Nanobody mutations against a Methylobacterium DUF6894 protein

The target is a DUF6894 domain-containing protein from Methylobacterium.

Target sequence: MPAYRFTVTIDDHAPHEPVFRHLRDADQAFDEAGRLAREIWAASGDQRLMRAVVVVTDAEGEIVLEFPFTEAITGP

Starting nanobody, numbered sequentially along the chain: QLQLVESGGGLVQAGGSMRLSCAASGTVLLLGMGWHRQAPGKQRELVAKIYAEALVYDDSVKGRFTISRDNTKNTVYLQMNSLKVEDTAVYYCAARALSQEIETYWGQGTQVTVSS

Co-folded model of the target and the binder:
């Protein structure tokens, strides 16, 4: 299964090592980005997360998707 | 991957004050920190916790204990004033952080003994 890296970024700053997942495809990576954002919001509630983005990169370091925390907080 | 190093603690007279410190180190996204305590024969209970902009205290310590954080050092402090014999316990630093999942990390604990 392909590897993906998930990084929480606020104002282009990512203060942590990437979260690694082996997922089937980018659709699963999108679902996982949403899951992570929701769990982080529930655990922290830091208002700066309103400006945060989960940046997802593939094994080559290319950005596959960006998941804004506002999507996780407000939902569909 | 997250280590918590507690310091402070010891013996103090009732009515006295004490300050505990907890330094967090590691390459994880730190979501919040706090203090728990466990008195002899009792379960571990929350004392105070700090999220980025919010402070939460157990009712038994409100007005007497103050939690604070040094944002530059990933260090949390617990200032304990007007100490009572009932505050005697092992105090544990706790942190919620994202490594590969969101987990709770615990320090080794430090004894606080309040004598009358």
């Amino acid at each position: 299964m392909p590897a993906y890296r998930f990084t929480v970024t606020i104002d282009d700053h990512a203060p942590h090592e990437p979260v690694f997942r082996h997922l089937r495809d980018a659709d699963q990576a999108f679902d996982e980005a949403g899951r992570l954002a929701r769990e982080i919001w529930a655990a922290s509630g830091d208002q700066r997360l309103m400006r945060a983005v989960v940046v997802v990169t593939d094994a080559e370091g290319e950005i596959v998707l960006e998941f804004p925390f506002t999507e996780a907080i407000t939902g569909p | 991957q997250l280590q918590l190093v507690e310091s402070g603690g010891g013996l103090v007279q009732a009515g006295g004050s004490m300050r505990l410190s907890c330094a967090a180190s590691g390459t994880v996204l730190l979501l919040g920190m706090g203090w728990h305590r466990q008195a002899p024969g009792k379960q571990r209970e929350l004392v105070a916790k700090i999220y980025a902009e919010a402070l939460v205290y157990d009712d038994s310590v409100k007005g007497r204990f103050t939690i604070s954080r040094d944002n530059t050092k990933n260090t949390v402090y617990l200032q304990m004033n007007s100490l009572k014999v009932e505050d005697t316990a092992v105090y544990y630093c706790a942190a919620r952080a994202l490594s590969q999942e969101i987990e709770t990390y615990w320090g080794q604990g430090t004894q606080v003994t309040v004598s009358s």

All structures and binding outcomes here are computed predictions, with no affinity measurements behind them.

Round 1. The starting nanobody is the first template, the design to beat. What does Gln100→Glu in its CDR3 loop do?

Prediction: Predicted binding is much weaker. Gln100 hydrogen-bonds to the backbone of target Pro18 and Phe20, rests against target Val19, and bonds through its own backbone to target Arg21. With glutamate, no reliable complex is found. Glutamate has nearly the same shape but is charged and cannot donate a hydrogen bond, which suggests that this stretch of target backbone needs the amide.

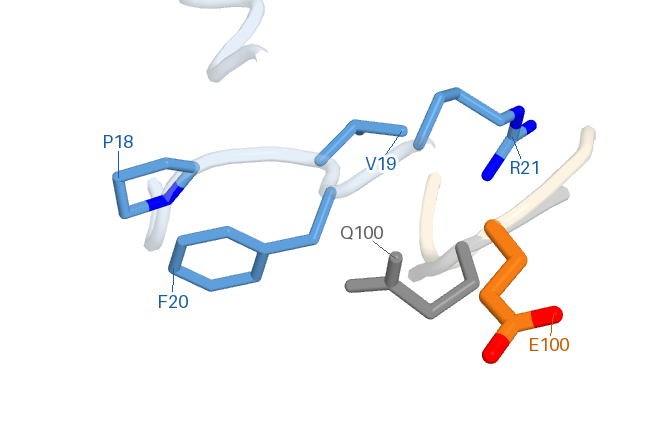
Gln100→Glu is overlaid on the template's pose beside target Pro18, Val19, Phe20 and Arg21, with the old side chain gray, the new one orange and target residues blue. The close-ups each come from a single predicted structure, whose polar contacts are dashed; only those that persist from model to model count as bonds in the text.

Round 2. How does the binder fare with Ile102→Lys, also in CDR3?

Prediction: The mutation makes predicted binding far weaker. Ile102 lies against Glu39, Ile40 and Ala43 on a target helix, whereas the lysine variant cannot be placed with confidence. Although lysine might seem a partner for target Glu39, the cost of putting a charge on this largely nonpolar patch probably outweighs any attraction.

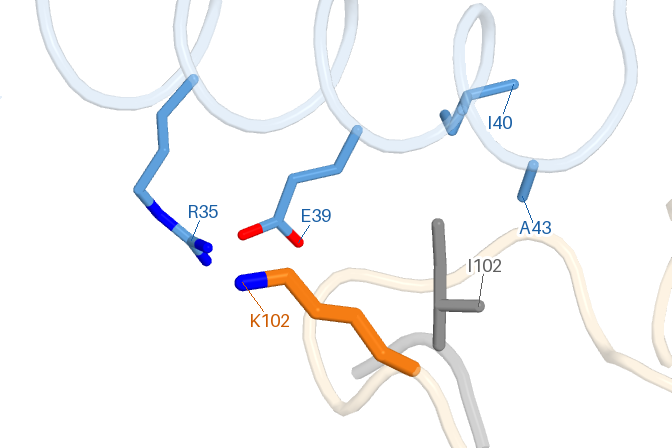
Ile102→Lys is overlaid on the template's pose near target Arg35, Glu39, Ile40 and Ala43.

Round 3. What follows from Leu98→Val in CDR3?

Prediction: Much weaker binding is predicted. Leu98 spans Val19 on a target strand and Ile40 on the target helix, and with valine the binder's position becomes uncertain. Both residues are hydrophobic, so the likely issue is shape: valine is shorter and branches closer to the backbone.

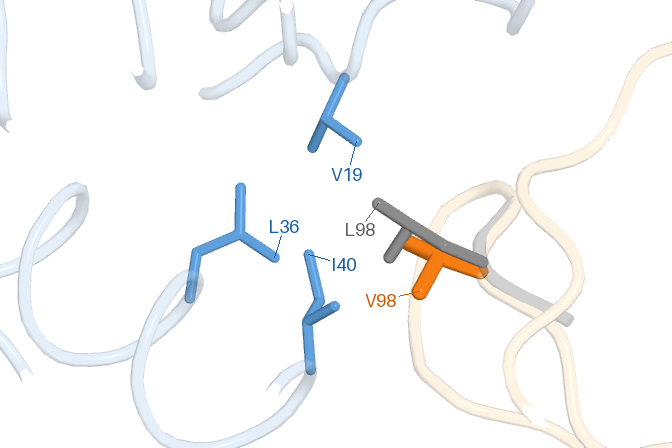
Leu98→Val is shown with target Val19, Leu36 and Ile40.

Round 4. What is the effect of Gln100→Asp in CDR3?

Prediction: Predicted binding comes out far weaker. The template's hydrogen bonds to target Pro18 and Phe20 give way to a complex too uncertain to interpret. Aspartate, like glutamate, lacks a side-chain donor, and its shorter reach may add to the difficulty.

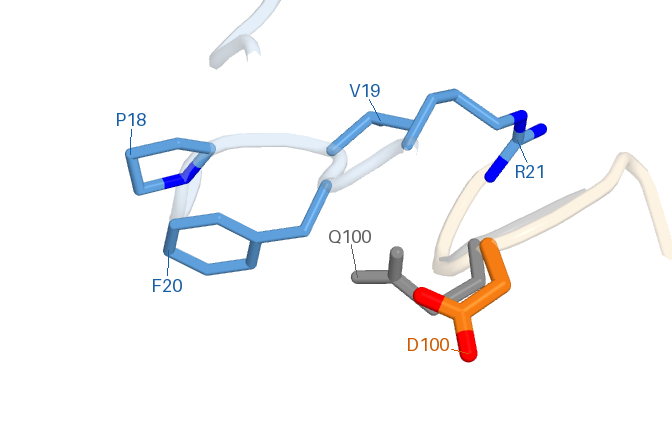
Gln100→Asp is overlaid on the template's pose beside target Pro18 through Arg21.

Round 5. What happens when Gly32→Gln adds a side chain in CDR1?

Prediction: Predicted binding is stronger, and this variant becomes the template. Gly32 has no lasting contact with the target, but Gln32 leans on target Ala43 and hydrogen-bonds to its backbone. Binder Thr27 also gains backbone and side-chain hydrogen bonds with target Glu17, so the new anchor may help seat the whole loop.

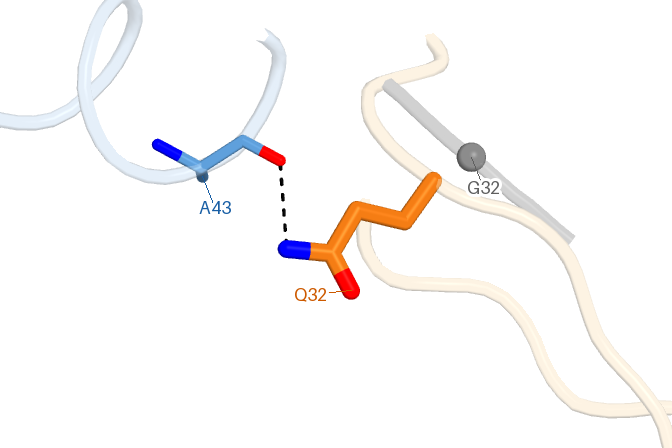
Gly32→Gln is shown with target Ala43.

Round 6. With Gln32 carried forward, what does Leu31→Thr do next door in CDR1?

Prediction: It leaves predicted binding much weaker. Leu31 covers Ala43 and Ser44 at the end of the target helix, while the threonine variant has no dependable placement. A smaller, more polar side chain probably cannot cover that surface.

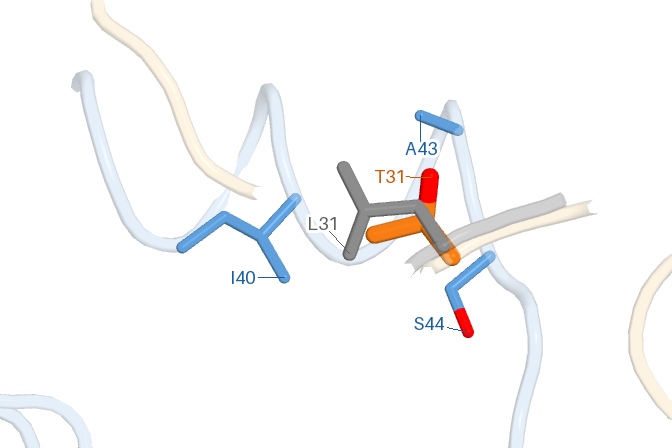
Leu31→Thr is overlaid on the template's pose near target Ile40, Ala43 and Ser44.

Round 7. How does an aromatic residue compare at the same position, in Leu31→Tyr?

Prediction: Binding is predicted to be far weaker than the template's. Leucine's fit against target Ala43 and Ser44 is replaced by no well-defined arrangement. The rigid ring may be too bulky, and taken with threonine, it suggests that both size and nonpolar character matter here.

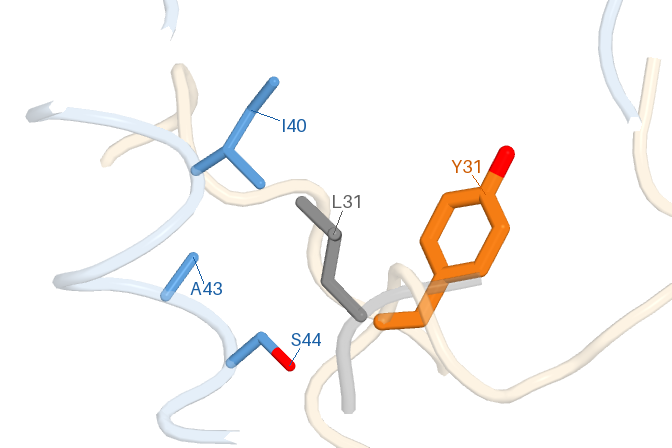
Leu31→Tyr is overlaid on the template's pose near target Ile40, Ala43 and Ser44.

Round 8. What comes of Gln32→Met in CDR1?

Prediction: Predicted binding is weaker. Met32 only grazes target Ala43 and lacks glutamine's hydrogen bond to that residue's backbone. Binder Leu98 also loses a contact it makes with target Leu36 in the template. Methionine is about as long as glutamine, so the amide appears to be the useful feature.

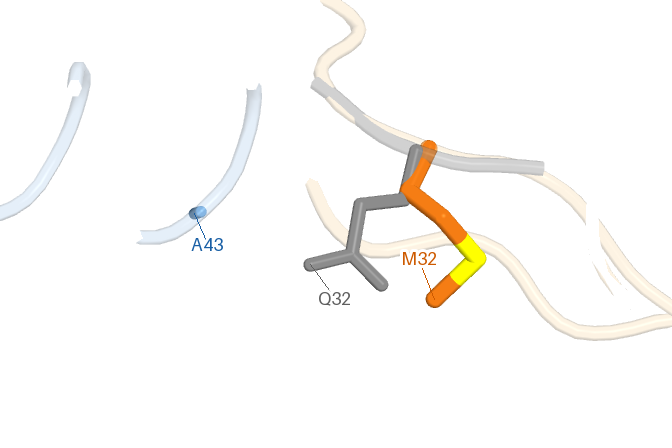
Gln32→Met is shown with target Ala43.

Round 9. How does the template respond to Gln100→Trp in CDR3?

Prediction: Its predicted binding becomes much weaker. Trp100 rests on target Phe20 and keeps the backbone bond to target Arg21, but gives up the hydrogen bonds to target Pro18 and Phe20 and the contact with Val19. Binder Thr27 now meets target His16 but loses its side-chain bond to Glu17, and binder Leu98 leaves target Ile40. The large ring seems to unsettle the interface more than its packing can repay.

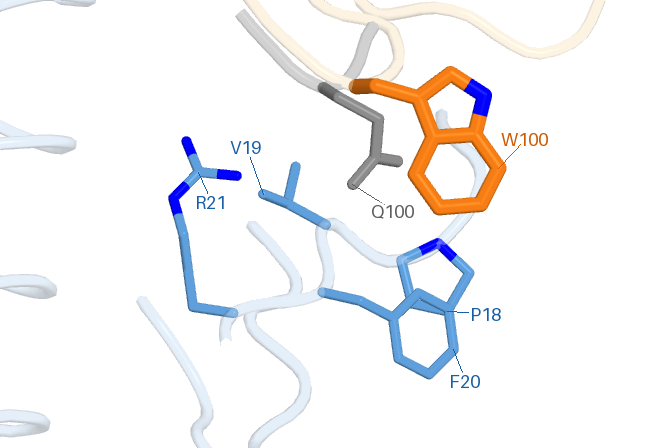
Gln100→Trp is shown with target Pro18, Val19, Phe20 and Arg21.

Round 10. What does Gln32→Tyr do in CDR1?

Prediction: Weaker binding is predicted. Tyr32 still sits against target Ala43, but the hydrogen bond to its backbone is gone, as is the contact between binder Leu98 and target Leu36. Together with methionine, this suggests that touching target Ala43 is no substitute for bonding to it.

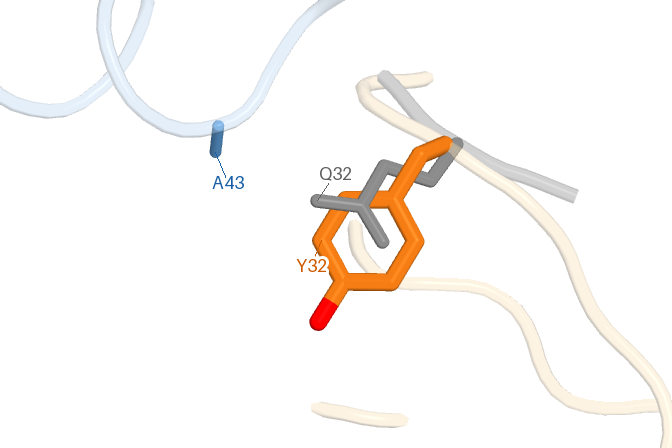
Gln32→Tyr is shown with target Ala43.

Round 11. What is the result of Gln100→Pro in CDR3?

Prediction: Proline makes predicted binding far weaker. Where glutamine bonds along target Pro18 to Arg21, this variant yields no trustworthy complex. Proline has neither a side-chain amide nor a backbone NH, and it restricts the loop's shape. Any of these could spoil the pairing.

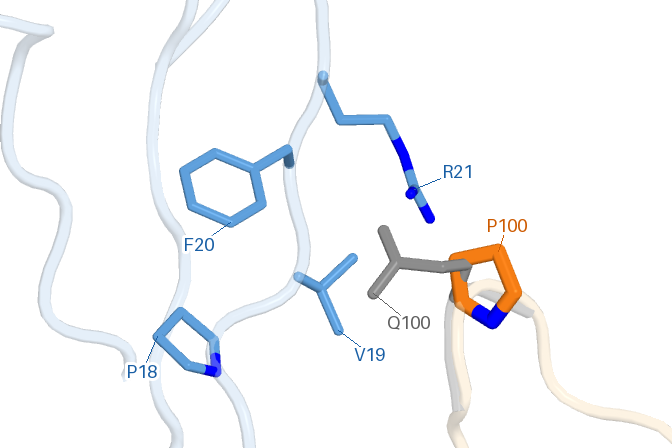
Gln100→Pro is shown with target Pro18 through Arg21.

Round 12. How does Leu31→Glu in CDR1 turn out?

Prediction: Predicted binding is much weaker. The binder has no clear position on the target, so nothing can be said about what replaces leucine's contacts with target Ala43 and Ser44. A carboxylate would probably have to shed water there without a compensating partner.

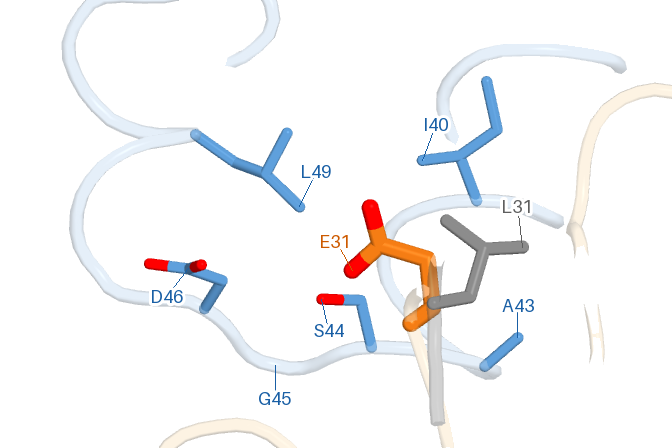
Leu31→Glu is overlaid on the template's pose near target Ile40, Ala43, Ser44 and Asp46.

Round 13. What happens with Ser99→Phe in CDR3?

Prediction: Predicted binding is essentially unchanged, and the template keeps serine. Ser99 just brushes target Val19, while Phe99 lies against target Glu17. The position apparently has room for a ring, but laying one on a flexible, charged residue may be worth little.

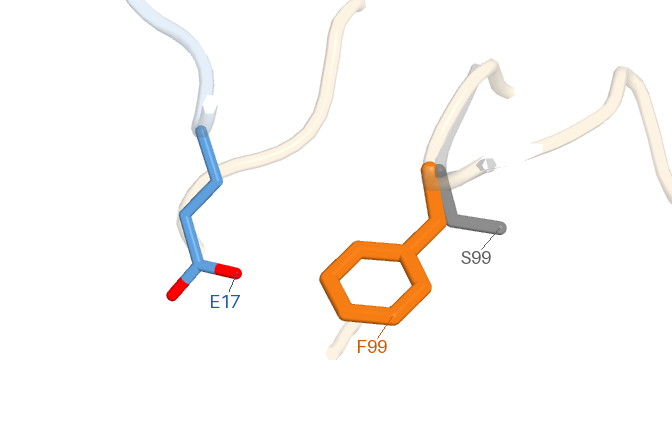
Ser99→Phe is shown with target Glu17.

Round 14. What does Gln100→Asp do in CDR3 now that the template carries Gln32?

Prediction: The variant's predicted binding is weaker. Asp100 retains only the backbone bond to target Arg21, losing glutamine's contacts with target Pro18, Val19 and Phe20. Binder Thr27 loses its side-chain bond to target Glu17, and binder Leu98 its contact with target Leu36. The drop is smaller than in round 4, perhaps because Gln32 helps hold the binder in place.

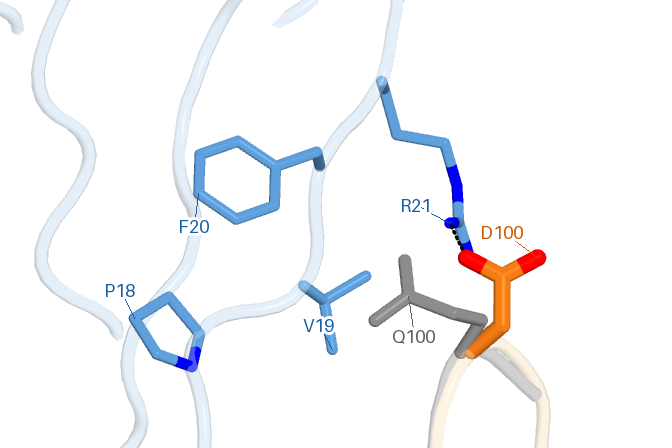
Gln100→Asp is shown with target Pro18 through Arg21.

Round 15. How does the binder fare with Leu29→Arg in CDR1?

Prediction: Far weaker binding is predicted. In the template, Leu29 nestles among target Val8, His16 and Ile40, but the arginine variant cannot be placed reliably. This mostly nonpolar site is probably a poor home for a long, charged side chain.

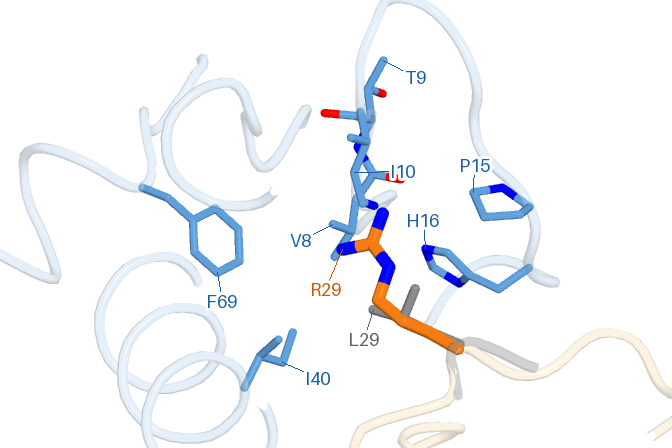
Leu29→Arg is overlaid on the template's pose among target residues including Val8, Ile10, His16 and Ile40.

Round 16. What about a small, uncharged residue at that position, with Leu29→Thr?

Prediction: Predicted binding is again much weaker than the template's. No convincing arrangement replaces leucine's fit against target Val8, His16 and Ile40. Since threonine is neutral, avoiding charge seems insufficient, and the site likely needs hydrophobic bulk.

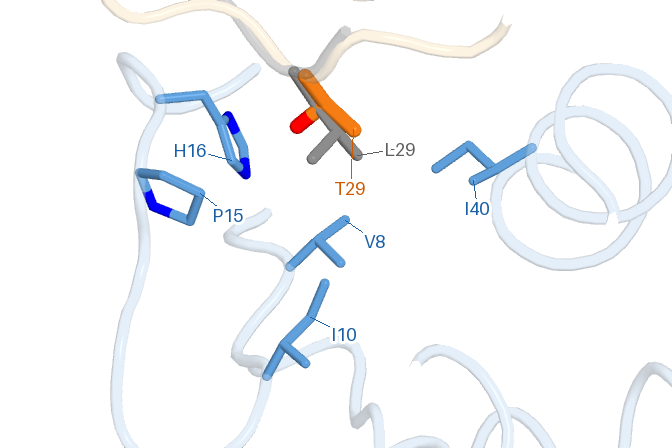
Leu29→Thr is overlaid on the template's pose near target Val8, Ile10, Pro15, His16 and Ile40.

Round 17. What follows from Leu31→Asp in CDR1?

Prediction: The mutation gives far weaker predicted binding. Leucine's packing on target Ala43 and Ser44 gives way to an uncertain complex. Aspartate branches much as leucine does, so a similar outline apparently counts for little when the side chain is charged.

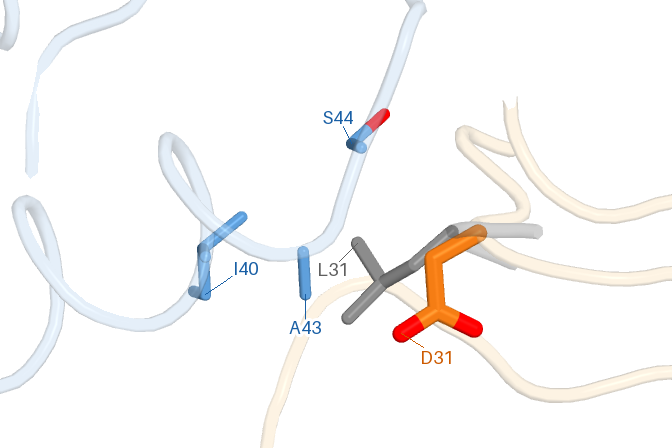
Leu31→Asp is shown with target Ile40, Ala43 and Ser44.

Round 18. What happens when Ala52→Gly removes a methyl group in CDR2?

Prediction: Stronger binding is predicted, and Gly52 joins Gln32 in the template. Ala52 rests against Gly45 and Asp46 in the loop after the target helix. Gly52 instead forms a backbone-to-backbone hydrogen bond with target Ser44. Glycine's small size and flexibility may let the chains approach at a suitable angle.

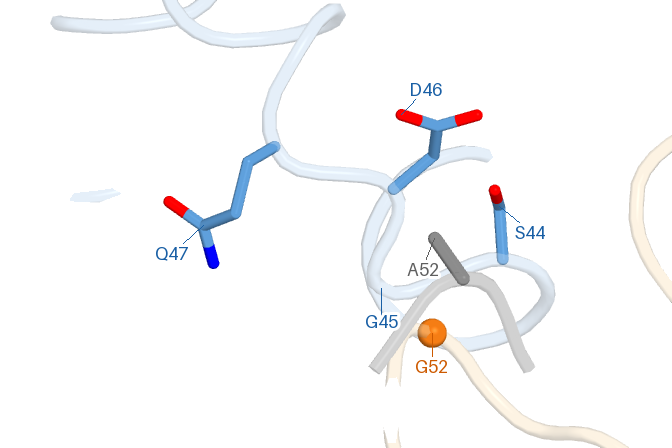
Ala52→Gly is shown with target Ser44, Gly45, Asp46 and Gln47.

Round 19. What is the effect of Arg96→Val near the base of CDR3?

Prediction: Predicted binding is stronger, so the template takes Val96. Arg96 has no persistent target contact, valine only skims target Ala43, and binder Leu29 loses its contact with target Ile40. These contacts do not explain the gain. Removing a bulky, charged group near the interface may help, but that is conjecture.

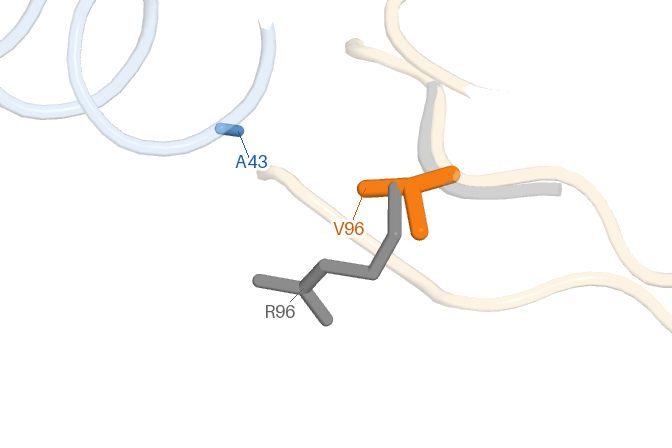
Arg96→Val is shown with target Ala43.

The best design overall carries Gly32→Gln, Ala52→Gly and Arg96→Val. Its predicted binding is far stronger than the starting nanobody's, and its interface is modelled with confidence.

Final sequence: QLQLVESGGGLVQAGGSMRLSCAASGTVLLLQMGWHRQAPGKQRELVAKIYGEALVYDDSVKGRFTISRDNTKNTVYLQMNSLKVEDTAVYYCAAVALSQEIETYWGQGTQVTVSS

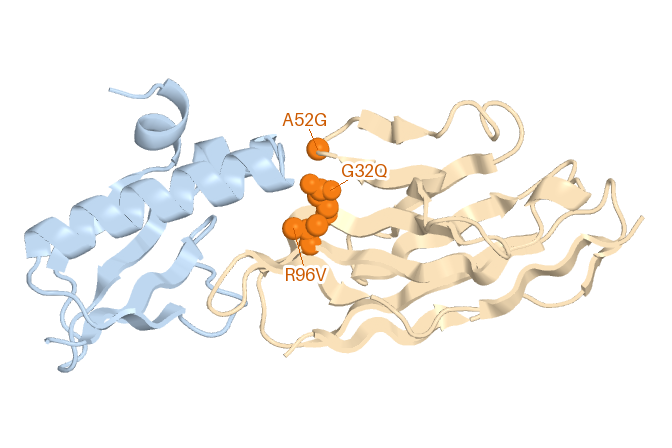
The whole final complex shows the target in pale blue and the binder in pale orange, with side chains that differ from the start as orange spheres.

The predictions favor a binder that hydrogen-bonds to the target's exposed backbone in separate places. Glutamine at binder position 100 serves target Pro18 and Phe20, and acidic residues, tryptophan and proline are all disfavored there. At the end of the target helix, glutamine at binder position 32 bonds to Ala43 and outperforms glycine, methionine and tyrosine, while glycine at binder position 52 pairs with target Ser44.

They also favor aliphatic side chains of the proper size along the target's helix and strands: leucine at binder positions 29, 31 and 98, and isoleucine at 102. Every replacement tried at these positions, whether charged, smaller or aromatic, makes predicted binding much weaker. Binder position 99 accepts serine or phenylalanine about equally, and position 96 does better with valine than arginine.

The final model also has binder Thr27 bonded to target Glu17, binder Tyr51 bonded to the backbone of target Ala42, and binder Glu101 in salt bridges with target Arg21 and Arg35, although no mutation tests their importance. Above all, the predictions favor keeping the glutamine amides facing the target's backbone and avoiding charge or a change of size at the binder's hydrophobic anchors.